Scientist: A leucine in one of the target's loops meets all three CDRs of this nanobody. The target is a DUF2283 domain-containing protein: MYTIRYVHRNNTYYIASNNEGNFIILESLDSEFRMGHQISYDGEKVFNLTLNDETDAVIKLESNEKGAYEYLHSFK

The starting nanobody is: QVQLVESGGGLVRPGGSLRLSCAASGSGLILGLAGWYRQAPGKQRELVARIFRSGSTKYADSVKGRFTISRDNAKNAVYLQMNSLKPEDTAVYYCNAYVKRGDLNEYWGQGTQVTVSS

Predicted structure:
Amino acid sequence: MYTIRYVHRNNTYYIASNNEGNFIILESLDSEFRMGHQISYDGEKVFNLTLNDETDAVIKLESNEKGAYEYLHSFK
Amino acid sequence: QVQLVESGGGLVRPGGSLRLSCAASGSGLILGLAGWYRQAPGKQRELVARIFRSGSTKYADSVKGRFTISRDNAKNAVYLQMNSLKPEDTAVYYCNAYVKRGDLNEYWGQGTQVTVSS
């Protein structure tokens, strides 16, 4: 289970993390996420457990915290 | 084969308006997250606006209040209404979208020129 930790102000990137130090950067295709939303990821789809909803999503990166925020800084 | 087809660019005076359109060609496809980027000569491509399939939107600070992104899911089309145009809006505007047709892929249009000049 992942929690949304970062919502980009002007674009559609999100950072989510779990309790094991795993981070993902993703884009949601169908619906907007908010800070603190809990999501699950099965390798193909993201389920927003907070909204009780499913969205197609694109995983941009799976990494540790440093890698996730470095990747984000590469976008403007 | 999926293609994004842009239209609506052109030459307009400062303070004028233009409406850009982008349509996904093909059948049996679903247009997901979509939006517009722009690139001026000698500058990096920058986000202008994005729209979720649900209709929620995001805008670059430089265009908020002047530009409106919208979509027509039945037509698999995305639109950008550009009002109060300024010379600094001069750029090639690119449509970008994720499209699901079995597989999910990201596509870019070829670009449409917008020129704002007195």
């Amino acid at each position: 289970m992942y929690t949304i930790r970062y919502v980009h102000r002007n674009n559609t990137y999100y950072i989510a993390s779990n309790n094991e130090g795993n981070f993902i950067i993703l884009e949601s295709l169908d619906s907007e996420f908010r800070m603190g939303h809990q999501i699950s990821y099965d390798g193909e789809k993201v389920f927003n457990l907070t909204l009780n909803d499913e969205t197609d999503a694109v995983i941009k990166l799976e990494s540790n915290e440093k890698g996730a925020y470095e990747y984000l800084h590469s976008f403007k | 084969q999926v293609q994004l087809v842009e239209s609506g660019g052109g030459l307009v005076r400062p303070g004028g308006s233009l409406r850009l359109s982008c349509a996904a060609s093909g059948s049996g496809l679903i247009l997901g997250l979509a939006g517009w980027y722009r690139q001026a000569p000698g500058k990096q491509r920058e986000l202008v606006a994005r729209i979720f399939r649900s209709g929620s939107t995001k805008y670059a600070d430089s265009v908020k209040g002047r530009f409106t992104i919208s979509r027509d899911n039945a037509k698999n089309a995305v639109y950008l209404q550009m009002n109060s145009l300024k010379p600094e809006d001069t750029a090639v505007y690119y449509c970008n979208a994720y499209v699901k047709r079995g597989d999910l892929n990201e596509y870019w249009g070829q670009g449409t020129q917008v020129t704002v000049s007195s």

Colleague: That is target Leu29, numbering each chain sequentially. Nearby lie acidic Glu27, Asp30 and Glu32, and a loop from His8 to Thr12. Every structure and outcome here is a model's prediction, plausible but untested.

Scientist: With the start as the reference, what does p.Lys58Arg do? Binder Lys58 pairs with target Glu32, hydrogen-bonds to the His8 backbone and touches Asn10 and Asn11.

Colleague: It ranks worse. Arginine bonds to the target backbone at His8, Arg9 and Asn11, but the Glu32 salt bridge goes, as does binder Asp61's with Arg9. Those losses may outweigh the gains.

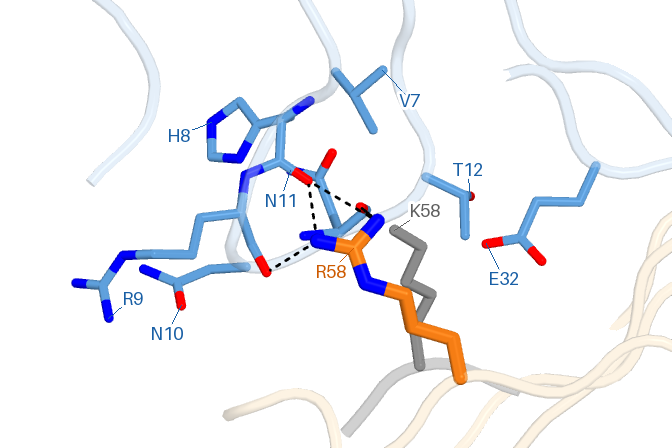
Binder p.Lys58Arg beside target His8 to Thr12 and Glu32, with the old side chain gray, the new orange and target residues blue. Dashes in these pictures mark polar contacts in a single prediction; the text counts only contacts that most of the models share.

Scientist: And p.Gly32Leu/p.Lys100Tyr/p.Leu104Phe? Gly32 grazes target Leu29, Leu104 rests against it, and Lys100 pairs with target Asp56, near Lys45.

Colleague: Predicted affinity falls sharply, and no reliable pose emerges. Crowding around Leu29 or the lost charge pair could be responsible.

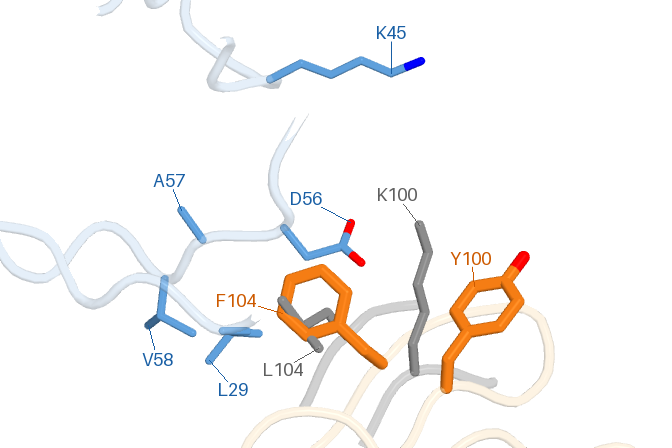
Binder p.Lys100Tyr/p.Leu104Phe near target Leu29, Lys45 and Asp56.

Scientist: What about p.Arg50Tyr/p.Arg53His/p.Ser56Lys? Arg50 bonds to target Thr12 and pairs with Glu27. Arg53 lies against Asp30 and bonds to Leu29 backbone to backbone, while Ser56 touches Glu32.

Colleague: This ranks far worse, with no dependable placement. Removing arginines from an acidic surface may hurt, though the mutations can't be separated.

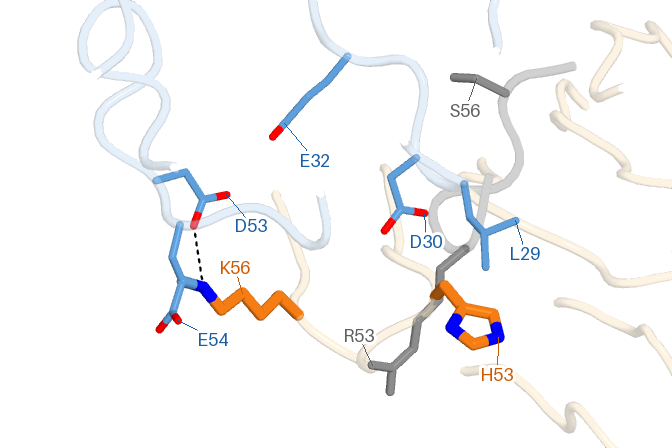
Binder p.Arg53His/p.Ser56Lys near target Leu29, Asp30 and Glu32.

Scientist: Take p.Arg50Met/p.Phe52Leu/p.Tyr59Ile. Besides Arg50's link to target Glu27, this involves Phe52, which covers Thr12, Ser28 and Asp30 to Glu32, and Tyr59, whose backbone bonds to Asn10.

Colleague: Predicted affinity drops steeply and the pose is uncertain. Methionine carries no charge and leucine offers less surface than the ring, so either might contribute.

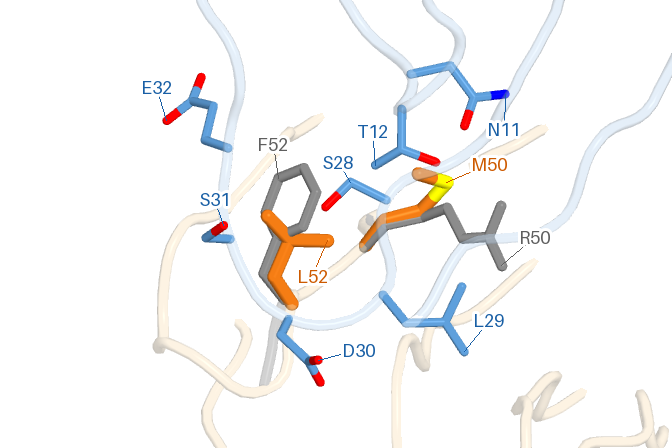
Binder p.Arg50Met/p.Phe52Leu overlaid on the reference pose, near target Thr12 and Ser28 to Glu32.

Scientist: How does p.Arg50Gln fare alone, at that contact with target Thr12 and Glu27?

Colleague: It ranks far worse, without a trustworthy pose. Glutamine can hydrogen-bond but is shorter and neutral, which suggests that reach or positive charge matters here.

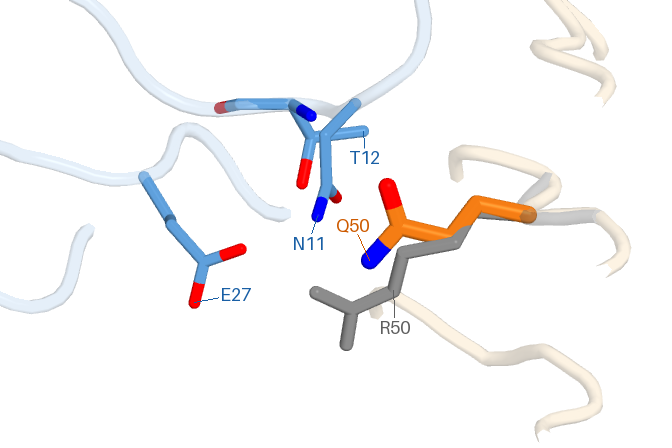
Binder p.Arg50Gln overlaid on the reference pose, near target Asn11, Thr12 and Glu27.

Scientist: And p.Ser54Tyr? Ser54 hydrogen-bonds to target Asp30's backbone through both its side chain and its main chain.

Colleague: The ranking is about level, so the reference stays. Tyrosine keeps the main-chain bond and leans on Asp30, perhaps making up for the lost hydroxyl bond.

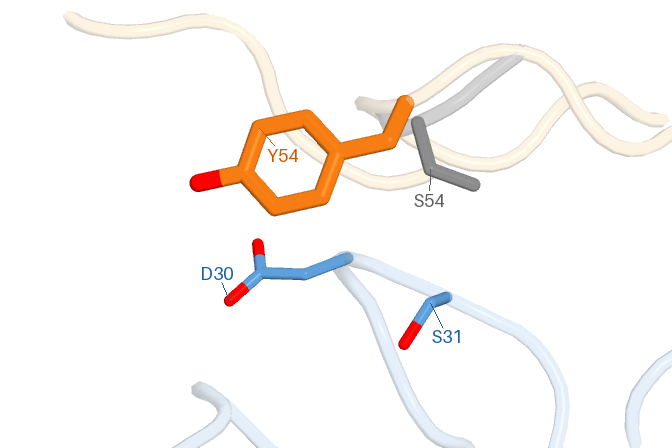
Binder p.Ser54Tyr beside target Asp30 and Ser31.

Scientist: What does p.Arg50Lys do where arginine meets target Thr12 and Glu27?

Colleague: Predicted affinity rises, and this becomes the reference. Lysine keeps the Thr12 contacts and Glu27 salt bridge, and adds a hydrogen bond to target Asn11. Its compact charged tip probably fits this polar spot more easily.

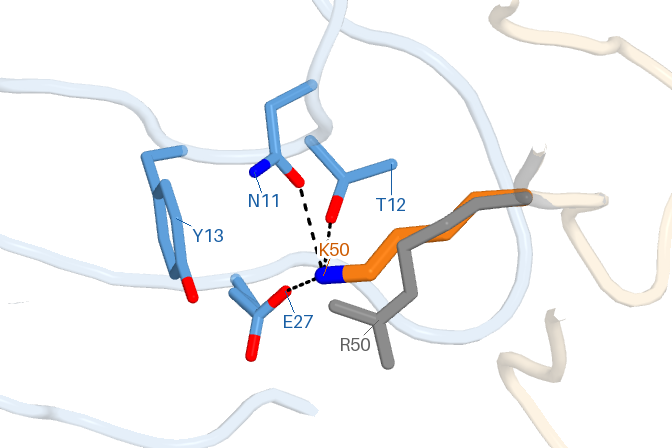
Binder p.Arg50Lys beside target Asn11, Thr12 and Glu27.

Scientist: On that background, consider p.Leu33Arg/p.Phe52Lys/p.Tyr98Phe. Leu33 touches target Thr12, Glu27 and Leu29, with a backbone bond to Leu29. Phe52 covers the Asp30 loop. Tyr98 bonds to Glu27 and Lys60 and rests on Leu29 and Val58.

Colleague: The design ranks far worse and has no clear pose. Charges replace hydrophobic side chains and the tyrosine hydroxyl disappears, any of which could be costly.

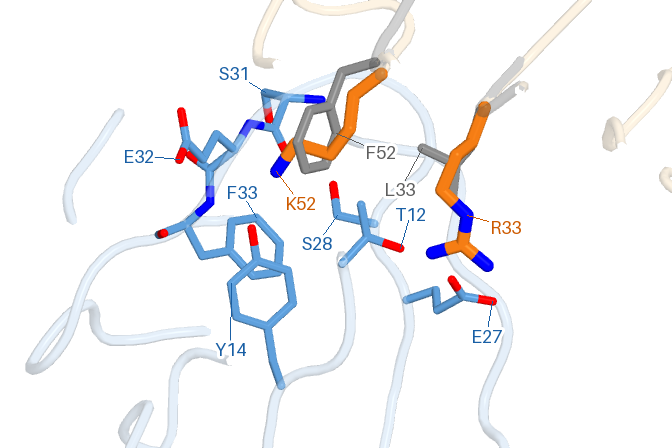
Binder p.Leu33Arg/p.Phe52Lys overlaid on the reference pose, near target Thr12, Glu27 and Glu32.

Scientist: And p.Phe52Glu/p.Arg53Tyr/p.Ser54Gly? All three original residues touch target Asp30.

Colleague: There is a large fall in predicted affinity, and no convincing pose. Adding an acid and removing a base beside target Asp30 and Glu32 plausibly causes repulsion, while glycine may loosen CDR2.

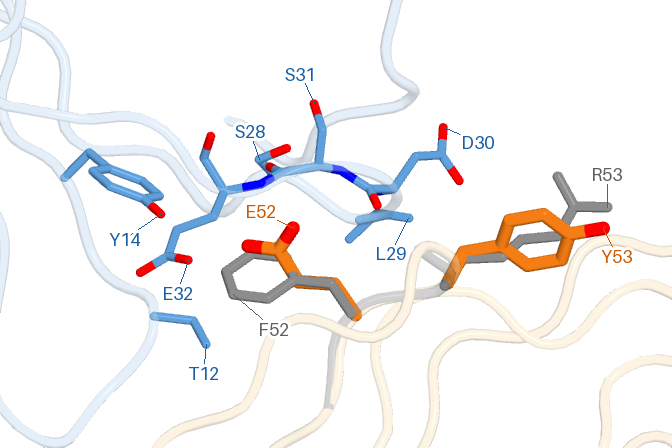
Binder p.Phe52Glu/p.Arg53Tyr overlaid on the reference pose, near target Ser28 to Glu32.

Scientist: What about p.Phe52Trp/p.Ser54Arg/p.Tyr98Asn? Phe52 and Ser54 meet the target's Asp30 loop, and Tyr98 spans Glu27, Leu29, Val58 and Lys60.

Colleague: It ranks far worse. Trp52 bonds to the backbone of target Ser28 and Ser31, and Arg54 pairs with target Asp53. But Asn98 keeps only Leu29, and binder Leu33 and Trp52 sit away from Thr12. The lost tyrosine contacts are one possible cause.

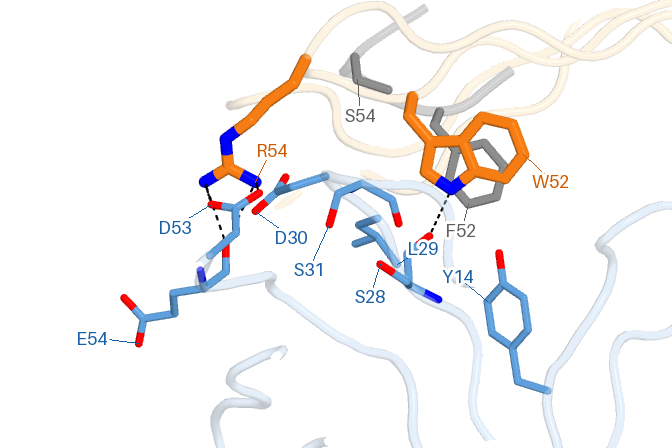
Binder p.Phe52Trp/p.Ser54Arg near target Ser28 to Ser31, Asp53 and Glu54.

Scientist: Then p.Phe52Asn/p.Arg53Met/p.Lys58Glu? Phe52 and Arg53 lie against target Asp30, and Lys58 pairs with Glu32.

Colleague: Predicted affinity is much lower, with the placement unresolved. The ring goes and CDR2 turns more negative, which probably suits this acidic loop poorly.

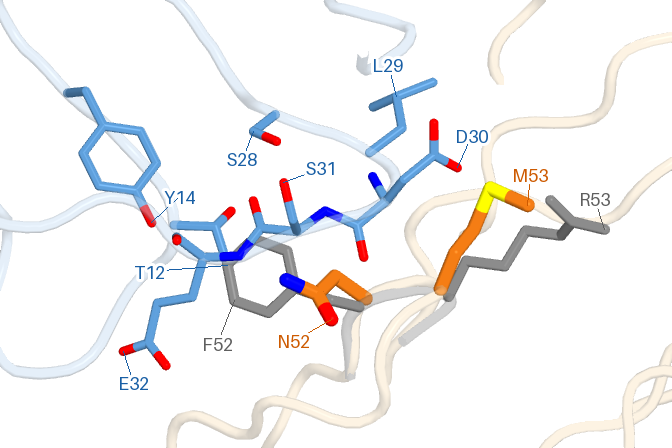
Binder p.Phe52Asn/p.Arg53Met overlaid on the reference pose, near target Thr12 and Ser28 to Glu32.

Scientist: What about p.Phe52Trp by itself, where the ring lies between target Thr12 and the Asp30 loop?

Colleague: It ranks far worse, and the model finds no firm pose. The larger ring may be hard to accommodate in this background.

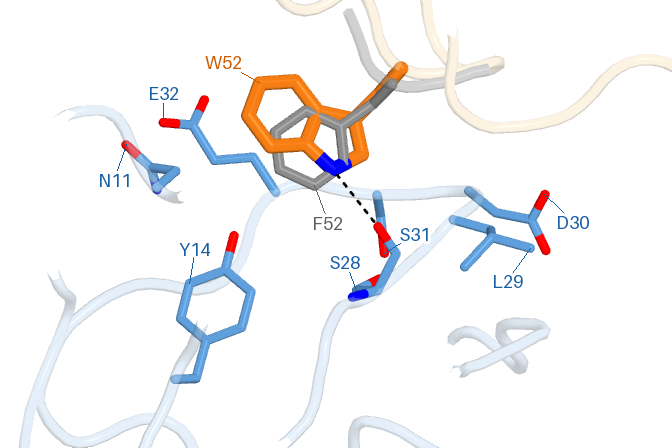
Binder p.Phe52Trp near target Asn11 and Ser28 to Glu32.

Scientist: And p.Arg53Glu? Arg53's backbone bonds to target Leu29, and it rests against Asp30.

Colleague: Predicted affinity falls a long way, leaving no credible pose. Glutamate could make the same backbone bond, so repulsion from Asp30 is the likelier explanation.

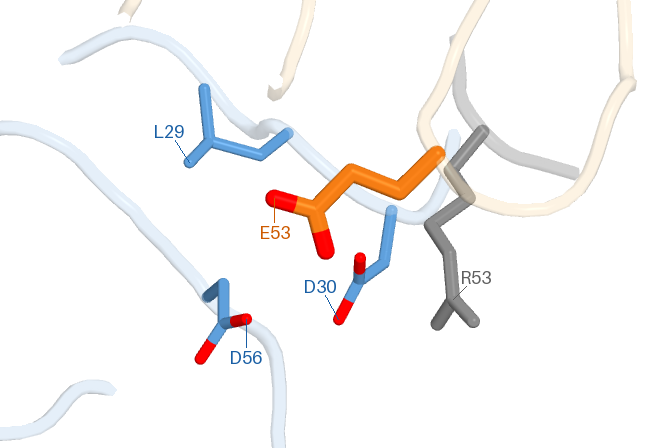
Binder p.Arg53Glu near target Leu29, Asp30 and Asp56.

Scientist: How about p.Phe52Trp/p.Tyr59Asp/p.Leu104Ile? Phe52 covers target Thr12 and the Asp30 loop, Tyr59's backbone bonds to Asn10, and Leu104 touches Leu29.

Colleague: This ranks better and becomes the reference. Trp52 keeps phenylalanine's contacts and bonds to the backbone of target Ser28 and Ser31. Ile104 touches Leu29 and Asp56, Asp59 has no steady partner, and binder Lys58 gains bonds to the backbone of Arg9 and Asn11. Lys50, however, loses its hydrogen bonds and salt bridge. Since tryptophan alone ranks far worse, the gain seems to depend on one or both accompanying mutations, though the contacts don't show how.

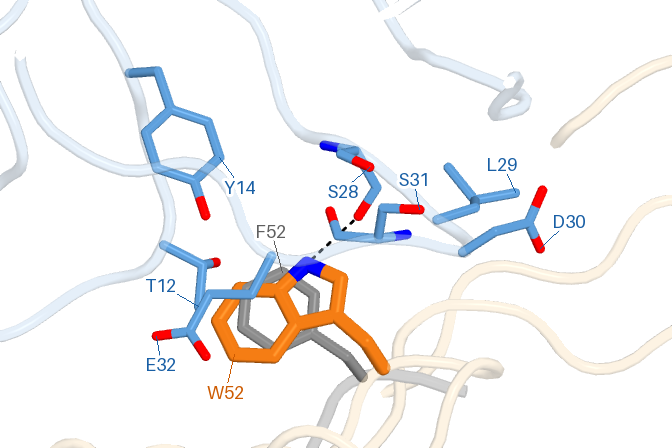
Binder p.Phe52Trp beside target Thr12 and Ser28 to Glu32.

Scientist: From there, what of p.Leu33Phe/p.Lys58Asn/p.Tyr98His? Leu33 and Tyr98 both touch target Glu27 and Leu29, and Lys58 bonds to the backbone of the Arg9 loop.

Colleague: It ranks far worse, with no settled pose. Phenylalanine may crowd Leu29, while asparagine and histidine may be too short to keep the hydrogen bonds.

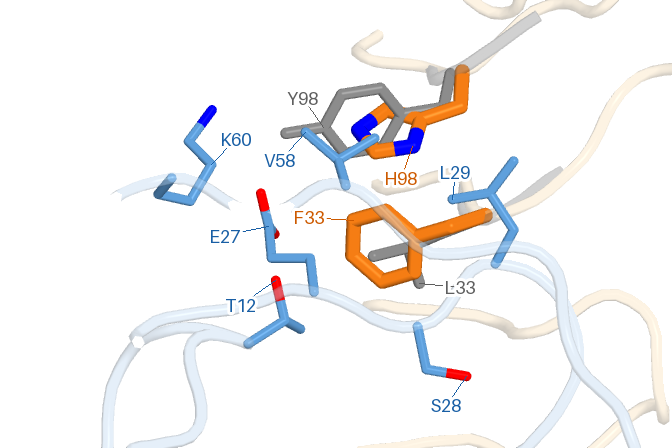
Binder p.Leu33Phe/p.Tyr98His overlaid on the reference pose, near target Glu27, Leu29, Val58 and Lys60.

Scientist: And p.Leu33His alone, where leucine meets target Thr12, Glu27 and Leu29?

Colleague: Predicted affinity drops heavily, and the pose is unreliable. A flat, polar ring probably can't reproduce leucine's hydrophobic fit.

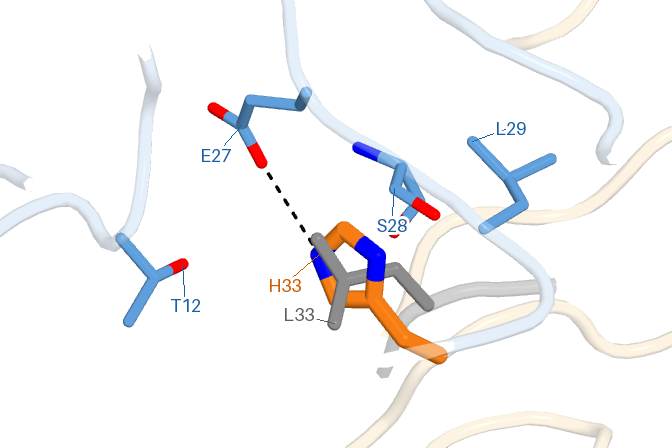
Binder p.Leu33His near target Thr12, Glu27 and Leu29.

Scientist: What does p.Gly32Glu do? Binder Gly32 only brushes target Leu29.

Colleague: The design ranks far worse and lacks a dependable pose. So faint a contact explains little. There may be no room for a large side chain, or CDR1 may need glycine's flexibility.

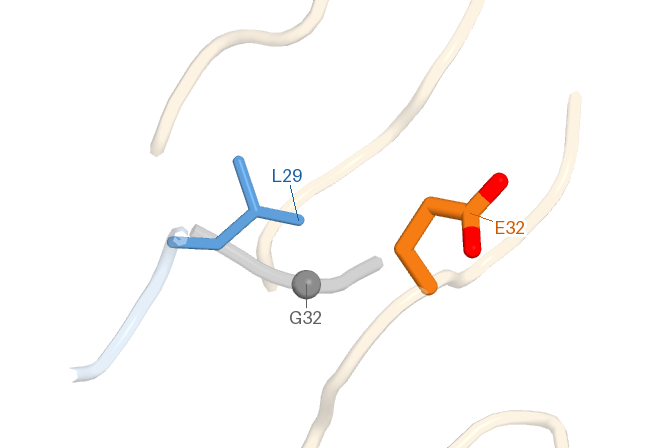
Binder p.Gly32Glu near target Leu29.

Scientist: Which design comes out best overall, and what does this target want?

Colleague: The best carries p.Arg50Lys/p.Phe52Trp/p.Tyr59Asp/p.Leu104Ile. It ranks far better than the start and has a confidently predicted interface. Its sequence is: QVQLVESGGGLVRPGGSLRLSCAASGSGLILGLAGWYRQAPGKQRELVAKIWRSGSTKDADSVKGRFTISRDNAKNAVYLQMNSLKPEDTAVYYCNAYVKRGDINEYWGQGTQVTVSS

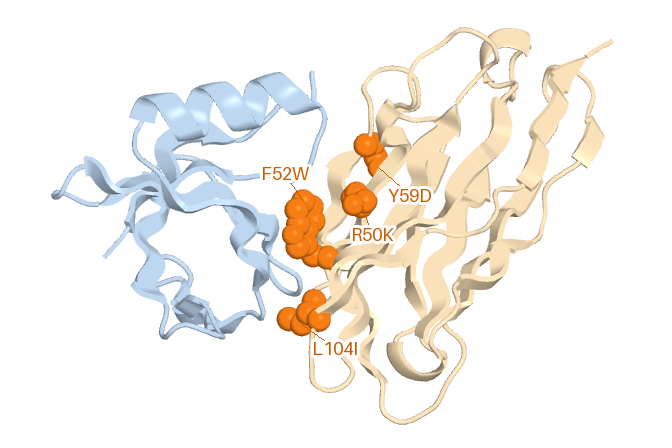
The final complex, with the target pale blue, the binder pale orange and side chains that differ from the start as orange spheres.

Colleague: The predictions favor surrounding target Leu29 with binder Leu33, Tyr98 and an aliphatic residue at 104, with the tyrosine also bonding to Glu27 and Lys60. Binder 52 suits an aromatic ring along the Asp30 loop, though tryptophan helps only alongside p.Tyr59Asp/p.Leu104Ile. The backbones of binder 33, 53 and 54 hold that loop, and position 54 accepts serine or tyrosine.

Lysine is preferred to arginine at binder 58, by the target's Arg9 loop, and at 50, by Thr12, although Lys50's salt bridge is absent from the final model. The predictions argue against glutamine at 50, histidine at 33, and glutamate at 32 or 53. They favor keeping binder Gly32 small and Arg53 positive beside the target's acidic loop.